The target is a DinB-like domain-containing protein.

Target sequence: MNNPFIYENAPAYFHSFFDLIESDHLVEELEKSKNFTLALIDSITPEIENFAYAPDKWTTKEVLIHIIDAERILTYRALRFSRFDATELTGFDQNKYIQNLKSVNYKVSDLREDYINVRNATISLYKSMTEEMLDFKGVTNPIILTARSLGFMVVGHNIHHAQVIQKKYSTVSSNL

Starting minibinder sequence: QTPAEAEEQMEVLEKHRPELQEQLDELMDGPTDNEVLLAKFEATAKKHATPEETEKLVKLLKILQHQM

Co-folded model of the target and the binder:
């Protein structure tokens, strides 16, 4: 997206994800990335759903679970910052979260439903925010973040992983 | 480590982001062995950044491994 203000008020780590986003209209980009991701999920066949392109990489389902987990964590932080909550928040170990699910066999259809519910809640949350709520500077110790930067990170992170699935997991499904 | 220190480390990351992007992608595309990724990242940083900048970048990656 072309908005220097949004880049400057986000950690530099977010910038490569922001490069994947077309506009600076957050709710619109949340809707567009939802539709894009649903089309991707609908292209996942039984043949590829447990595929990993290398021995130590996540499977297609695990990437999808990670997208959902990350959105829940990022929007939890966004909720707290939108309430002007200055509490320093903690991070999470995304690798351990997926590792702790290795004994569970999720259906893609259940993950699709979970993704819709999570994204619809995200959209509802951001529609309720004022500009002051969006731009309050909170801390995920020690990183300074805003609800606005987290919202665009949800979009960019989702697009990034969806594109990774298309390019590395779905050579047969690459027509998306 | 303080928010101000983390912001300084982010500025160094933005300066060197093109050279380090592959390891940042590995961080996000998980899973990776955190020690292995850190070693790869440090080796790349040493090729393109000063020793002081490399120290800042290594501290930052340790933080980022638990932010997402």
């Amino acid at each position: 997206m072309n908005n220097p203000f949004i880049y400057e008020n986000a950690p530099a780590y977010f910038h490569s994800f922001f490069d994947l986003i077309e506009s600076d209209h957050l709710v619109e980009e949340l809707e567009k990335s939802k539709n894009f991701t649903l089309a991707l999920i609908d292209s996942i066949t039984p043949e590829i759903e447990n595929f990993a392109y290398a021995p130590d990489k996540w499977t297609t389902k695990e990437v999808l679970i990670h997208i959902i987990d990350a959105e829940r964590i990022l929007t939890y932080r966004a909720l707290r910052f939108s309430r002007f909550d200055a509490t320093e928040l903690t991070g999470f170990d995304q690798n351990k979260y997926i590792q702790n699910l290795k004994s569970v066999n999720y259906k893609v259809s259940d993950l699709r439903e979970d993704y819709i519910n999570v994204r619809n809640a995200t959209i509802s949350l951001y529609k309720s925010m004022t500009e002051e709520m969006l731009d309050f500077k909170g801390v995920t110790n020690p990183i300074i973040l805003t609800a606005r930067s987290l919202g665009f990170m949800v979009v960019g992170h989702n697009i990034h992983h969806a594109q990774v699935i298309q390019k590395k997991y779905s050579t047969v499904s690459s027509n998306l | 480590q303080t928010p101000a220190e983390a912001e300084e480390q982010m500025e160094v990351l933005e300066k060197h982001r093109p050279e380090l992007q592959e390891q940042l992608d590995e961080l996000m595309d998980g899973p990776t062995d955190n020690e292995v990724l850190l070693a790869k990242f440090e080796a790349t940083a040493k090729k393109h950044a000063t020793p002081e900048e490399t120290e800042k970048l290594v501290k930052l990656l340790k933080i980022l491994q638990h932010q997402m």

All structures and binding effects here are computed rather than measured, and they may be mistaken.

## Mutant H66K

The swap H66K is predicted to enhance affinity. In the binder's third helix, His66 makes a backbone-to-backbone hydrogen bond with target Phe92, whereas Lys66 only grazes that residue. Nearby, binder Gln67 gains contact with target Gly91, and binder Met68 gains a backbone hydrogen bond to target Arg77. The benefit may therefore come from how the chain end settles. This mutant becomes the incumbent, the best design so far, on which further swaps are made and judged.

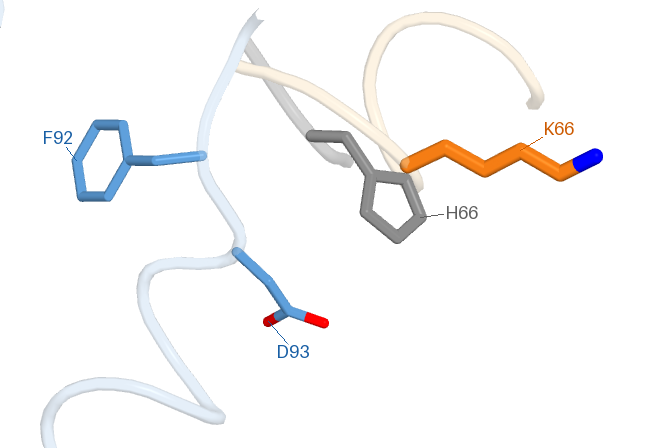
H66K beside target Phe92 and Asp93, with the old side chain gray, the new one orange and target residues blue. Only one of the repeated predictions is pictured each time, with dashes for its possible hydrogen bonds; the description keeps to bonds found in a majority of the models.

## Mutant R17Y, K66T

Once R17Y and K66T are made, the predicted interaction is undermined. Arg17, in the binder's first helix, lightly brushes target Ala12, His15, Ser16 and Asp19. Tyr17 lies against the first three and hydrogen-bonds to Ser16, but hydrogen bonds from binder Glu14 to His15 and binder Gln21 to Ser16 disappear. Binder Thr66 stays marginal at target Phe92. The ring may displace its neighbors' polar contacts, though the swaps' effects cannot be separated here.

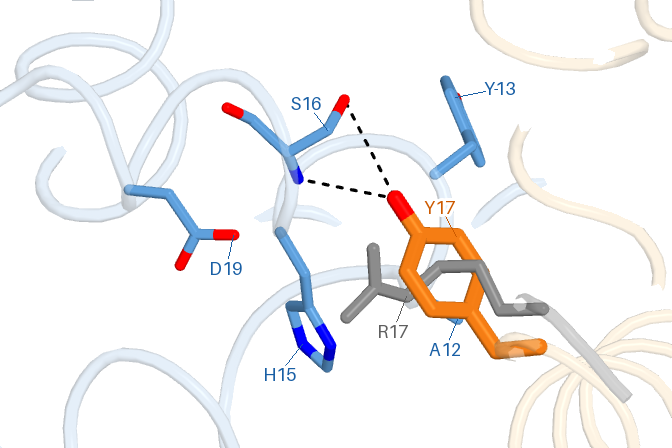
R17Y with target Ala12, Tyr13, His15, Ser16 and Asp19.

## Mutant A6L, G30A

With A6L and G30A, the complex is expected to form less readily. In the binder's first helix, Leu6 keeps alanine's contact with target Pro142 and adds Ile143. Binder loop position 30 drifts from target Gln94 and Asn95 toward Tyr53, Lys57 and Tyr169. The pose shifts, separating binder Met10 from target Ile143. Both swaps add bulk, so either could be levering the binder out of place.

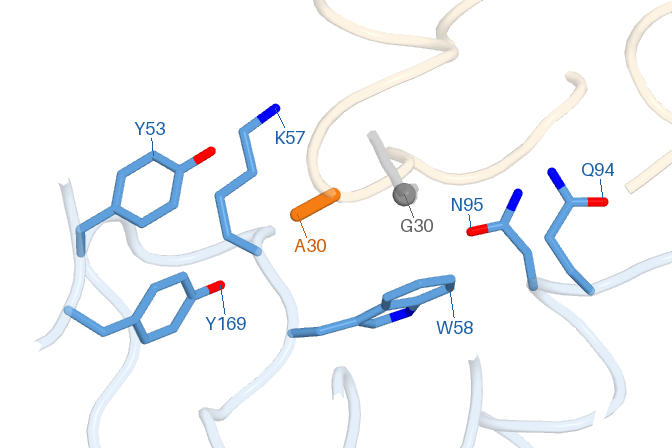
G30A among target Tyr53, Lys57, Trp58, Gln94, Asn95 and Tyr169.

## Mutant R17D

Set against the incumbent, the R17D mutant is predicted to bind far more weakly. Binder Arg17 reaches the target helix bearing Asp19, but Asp17 holds no lasting contact. The binder moves, and its Gln1 and Pro3 lose their hold on target Val139, Pro142 and Ile144. A plausible cause is that a short, negative side chain both lacks arginine's reach and repels Asp19.

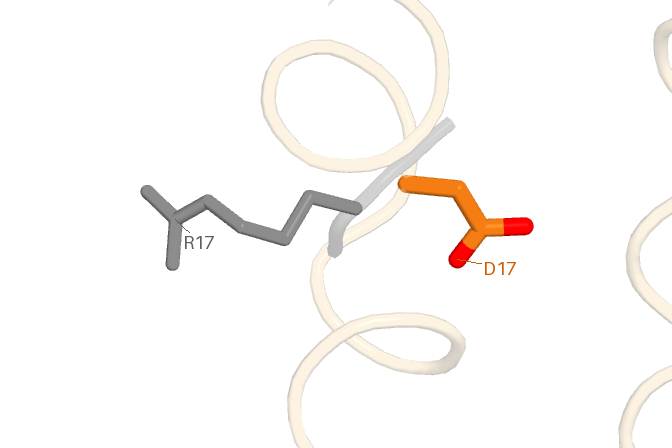
R17D, with the old binder laid onto the new pose and no target residue near enough to draw.

## Mutant M10L, M28E

The pair M10L and M28E is computed to reduce affinity. Both lie in the binder's first helix. Met10 spans target Pro11, Ala12, Tyr13 and Ile143, while the shorter, branched Leu10 keeps only Pro11 and Ala12. Binder Glu28 retains methionine's contact with target Phe17 and adds hydrogen bonds to His157 and His161. Lost nonpolar contact, or the cost of partly burying a charge, may outweigh those bonds.

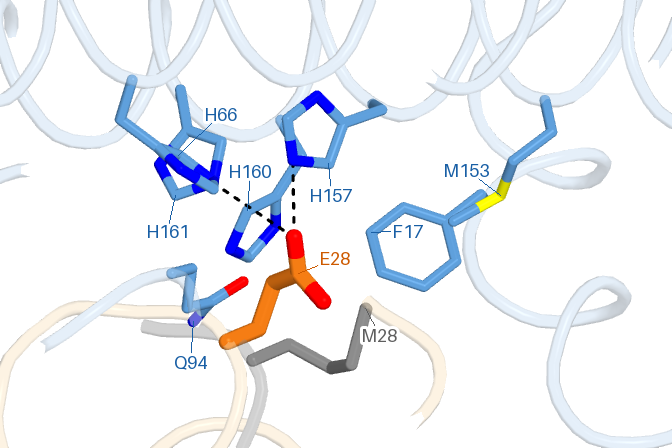
M28E near target Phe17, His157, His160 and His161.

## Mutant G30S, K66S

Once G30S and K66S are in place, the modelled interaction is severely undermined. Binder Ser30 skims target Lys57 and Trp58, leaving glycine's neighbors Gln94 and Asn95. Binder Ser66 meets target Gly91 and forms a backbone hydrogen bond with Phe92. The pose nevertheless shifts, as in the Ala30 mutant. Glycine allows backbone angles that other residues resist, so the loop may need it, although neither mutant isolates that swap.

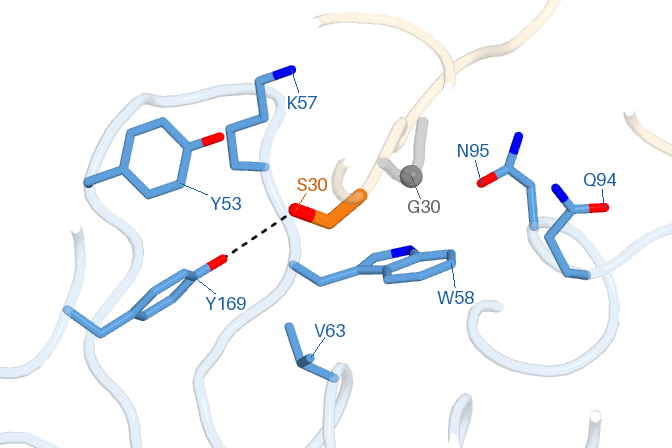
G30S with target Lys57, Trp58, Gln94 and Asn95 among its surroundings.

## Mutant M68F

Upon the swap M68F, the complex is predicted to form less readily. Met68, the binder's last residue, uses its backbone to hydrogen-bond with target Arg77 and Phe92. Phe68 gives up these bonds and nestles among target Tyr13, Phe14, Leu74 and Ile143. That nonpolar pocket suits a ring chemically, but binder Pro3, Glu7 and Leu13 each lose a contact. Filling it apparently does not repay the losses in this setting.

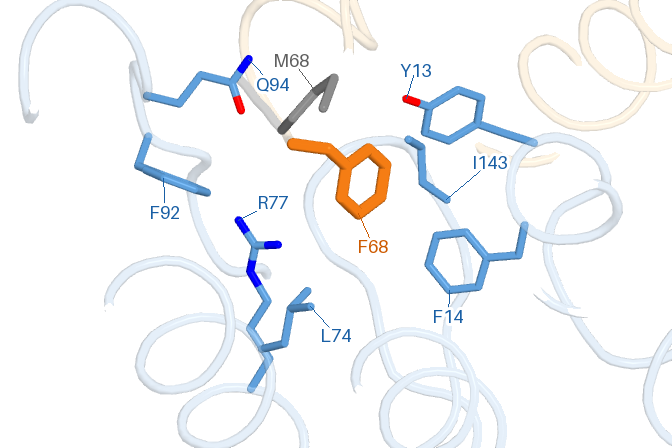
M68F amid target Tyr13, Phe14, Leu74, Arg77, Phe92 and Ile143.

## Mutant E14Y

Compared with the incumbent, the E14Y mutant is expected to bind much more weakly. Glu14, in the binder's first helix, rests against target His15 and hydrogen-bonds to it. With Tyr14, the binder cannot be placed reliably, so there are no new contacts to interpret. The site presumably suits a flexible carboxylate better than a bulky, neutral ring.

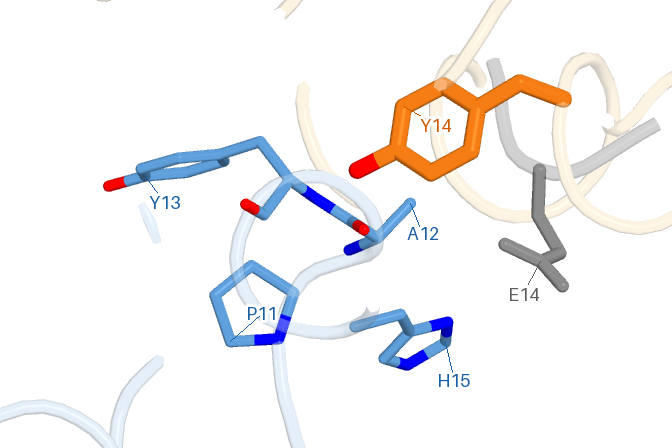
E14Y laid onto the earlier pose, beside target Pro11, Ala12, Tyr13 and His15.

## Mutant K66T

On its own, K66T is predicted to be affinity-reducing. Binder Thr66 recovers the backbone hydrogen bond to target Phe92 that Lys66 lacks, while binder Gln67 loses target Gly91. Since His66 also makes that bond and also trails lysine, the bond is a poor guide to the outcome. Lysine's positive charge or greater preference for helices may matter more.

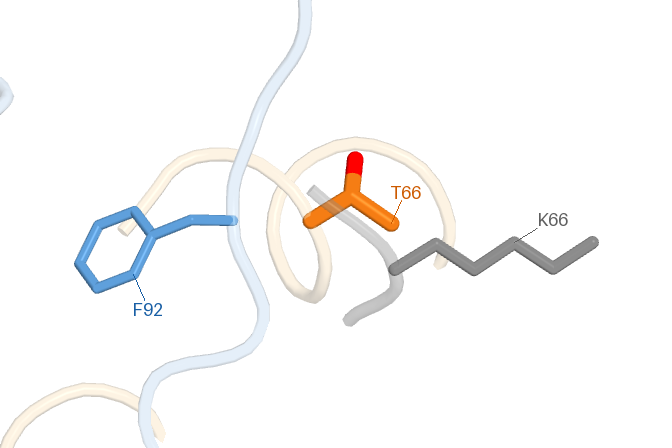
K66T next to target Phe92.

## Mutant Q21D, D29E

Making Q21D and D29E greatly weakens the computed interaction. In the binder's first helix, Gln21 hydrogen-bonds to target Ser16, which the shorter Asp21 hardly reaches. In the binder's loop, Glu29 trades aspartate's hydrogen bond with target His160 for contact with Val164 and a salt bridge to Lys168. Either lost bond could matter, and the new salt bridge does not rescue the pair.

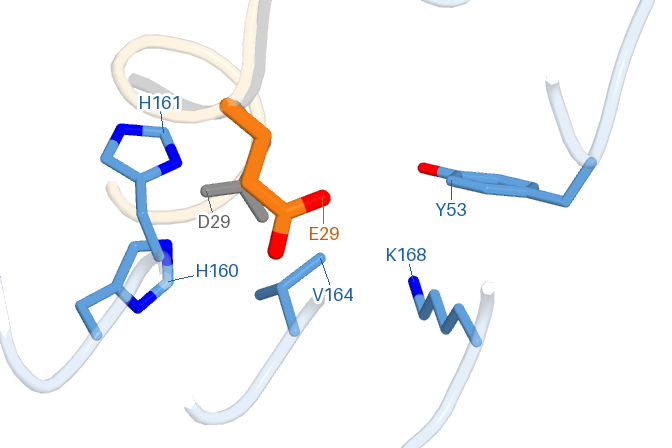
D29E with target Tyr53, His160, His161, Val164 and Lys168.

## Mutant Q1R

After Q1R, the modelled complex forms less readily. Gln1, at the binder's amino terminus, lies against target Pro142, whereas Arg1 only brushes it. Binder Leu13 and Pro31 gain contacts and Gln67 loses its contact with target Gly91, so the evidence is mixed. Perhaps the charged arginine prefers water to the nonpolar proline ring.

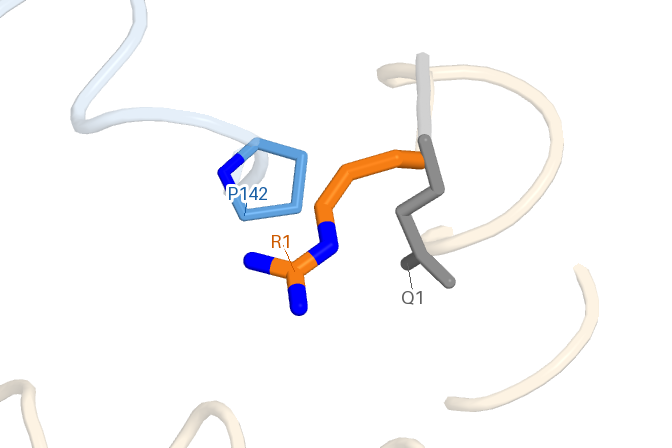
Q1R beside target Pro142.

## Mutant P3W

Relative to the incumbent, the P3W mutant is predicted to bind far less tightly. Pro3 begins the binder's first helix and sits against target Val139 and Ile144. Trp3, for all its size, keeps only Ile144, and distant binder Met68 loses its backbone bond to target Arg77. The patch seems to suit a compact residue, and proline may also help start the helix.

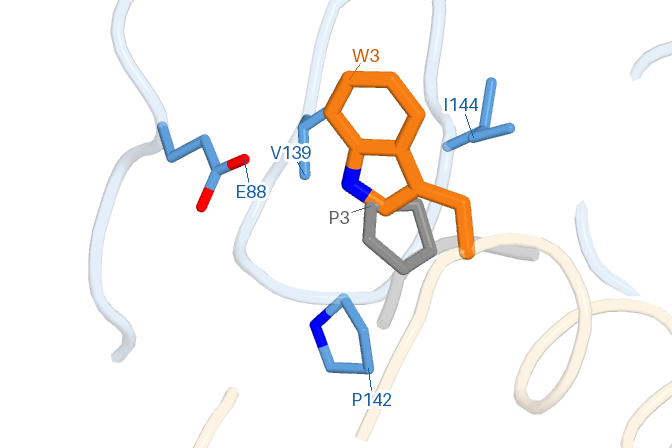
P3W near target Glu88, Val139, Pro142 and Ile144.

## Mutant D25H, G30I

Together, D25H and G30I are expected to lower affinity. Late in the binder's first helix, Asp25 scarcely meets target Ser16, while His25 hydrogen-bonds to it and contacts Phe17 and His160. Binder Ile30 leans on target Lys57 in place of glycine's faint contacts. However, binder Gln21 loses its bond to Ser16, and binder Gln1 and Pro3 lose contacts too. The local gains may come at the expense of the helix's overall fit.

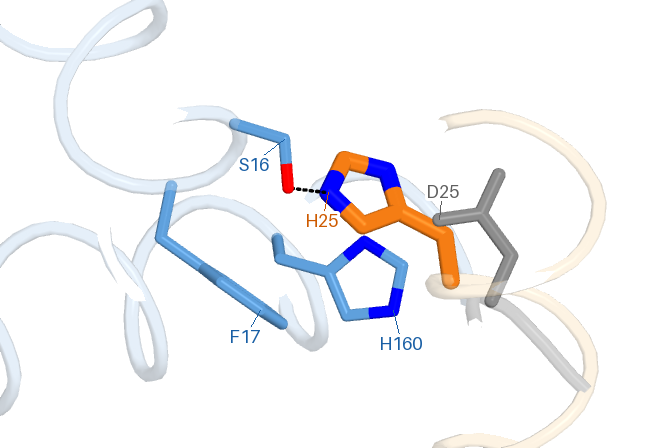
D25H with target Ser16, Phe17 and His160.

## Mutant P3I

Once P3I is made, the predicted interaction weakens. Binder Ile3 keeps proline's contacts with target Val139 and Ile144 and adds Pro142, but binder Glu7 parts from Ile144 and binder Leu13 from target Ala12. The penalty is milder than with tryptophan. Taken together, these swaps suggest that proline's rigid shape offers something hydrophobicity cannot replace.

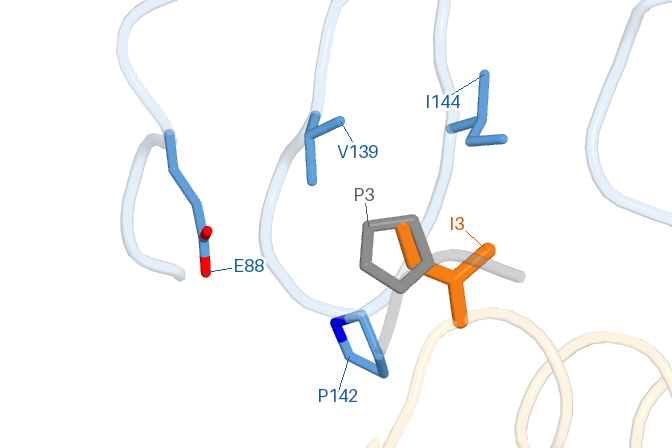
P3I near target Glu88, Val139, Pro142 and Ile144.

## Mutant R17S

With R17S, the complex is computed to form less readily. Binder Ser17 keeps none of arginine's light contacts, and the pose shifts, with binder Glu26, Leu27 and Asp29 making backbone hydrogen bonds to target Lys57. Neutral serine costs less than negative aspartate, an order consistent with a preference for a long, positive side chain near target Asp19.

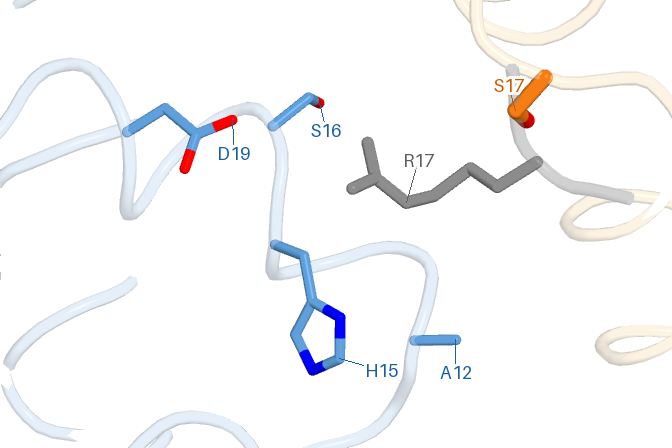
R17S facing target Ala12, His15, Ser16 and Asp19.

## Mutant D29E, Q67I

Against the incumbent, the mutant carrying D29E and Q67I is predicted to bind more weakly. Binder Glu29 again exchanges target His160 for Val164 and Lys168, now also hydrogen-bonding to Tyr53. In the binder's third helix, Ile67 meets target Thr140 and Ile143 and bonds through its backbone to Arg77, but its nonpolar side chain cannot replace glutamine's hydrogen bond to the Asn141 backbone. Either polar loss may be responsible.

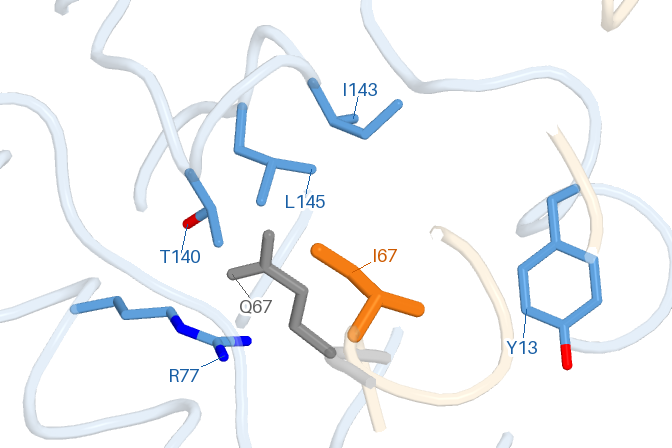
Q67I, with the old binder laid onto the new pose, near target Tyr13, Arg77, Thr140, Ile143 and Leu145.

## Mutant P31A

The prediction for P31A is reduced affinity. In the binder's loop, Pro31 rests on target Trp58. Ala31 keeps that contact, adds target Lys57 and makes a backbone hydrogen bond to Asn95, so the local contacts do not explain the result. One possibility is that a loop without proline is more flexible and costs more to hold in place.

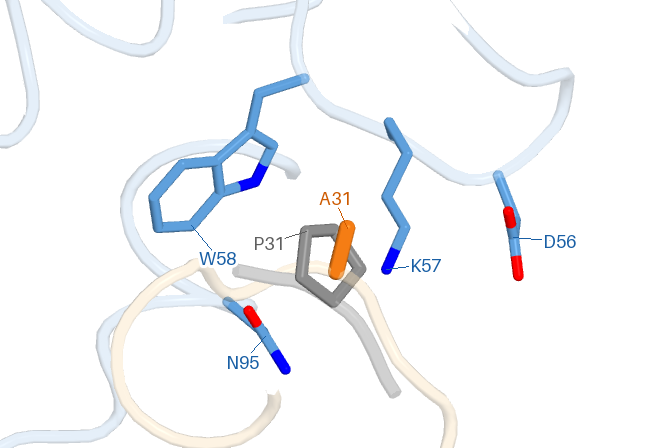
P31A beside target Asp56, Lys57, Trp58 and Asn95.

## Mutant T32K, M68F

Once T32K and M68F are made, the predicted interaction is strengthened, and both swaps pass into the incumbent. Binder Phe68 again trades backbone bonds for the pocket of target Tyr13, Phe14, Leu74 and Ile143, this time also reaching Leu145. Binder Leu13 and Leu24 close in on target Tyr13. In the binder's loop, Thr32 grazes target Asn95, and Lys32 merely grazes Trp58.

Because M68F alone is unfavorable, Lys32 makes the difference when Phe68 is present, although its faint contact does not show how. It may act through charge or loop shape, and its effect without Phe68 is untested.

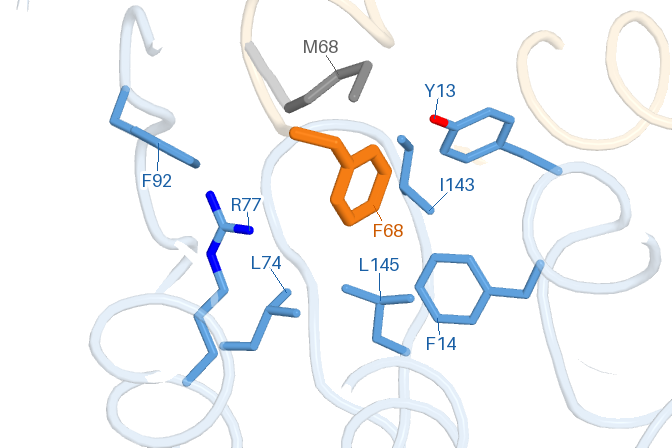
M68F among target Tyr13, Phe14, Leu74, Arg77, Phe92, Ile143 and Leu145.

## The resulting design

The best design overall carries T32K, H66K and M68F. It is predicted to bind far better than the starting binder, and its interface is modelled with confidence.

Final sequence: QTPAEAEEQMEVLEKHRPELQEQLDELMDGPKDNEVLLAKFEATAKKHATPEETEKLVKLLKILQKQF

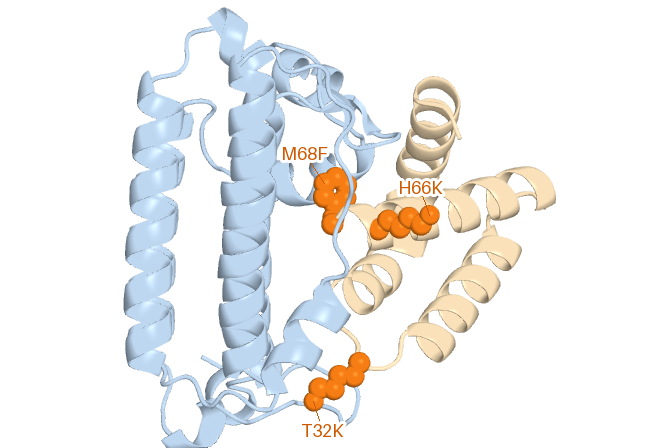
The whole final complex, with the target pale blue, the binder pale orange and side chains that differ from the start as orange spheres.

## What this target wants

The predictions favor nonpolar cover for target Tyr13 and the stretch from Pro142 to Leu145. Binder Met10, Leu13, Leu24, Met28, Leu64 and Phe68 gather around Tyr13, while binder Pro3, Ala6 and Ile63 lie along that stretch. Compact proline is preferred at position 3, and the aromatic ring at 68 comes out ahead only alongside Lys32.

Around this core, the favored design has well-matched polar groups. Binder Glu14 hydrogen-bonds to target His15, binder Arg17 forms a salt bridge with target Asp19, binder Asp29 bonds to target His160, and binder Gln67 bonds to target Arg77 and the backbones of Gly91 and Asn141. Lysine is preferred at binder position 66, where it ends up making the backbone bond to target Phe92.

The predictions disfavor tyrosine at binder position 14, short or acidic residues at 17, arginine at 1, and the replacements tried for Pro3 and Pro31. Less certainly, since the evidence comes from paired swaps, they favor keeping Asp29 and Gly30. Above all, they discourage gaining a local contact at the cost of the way the whole binder sits on the target.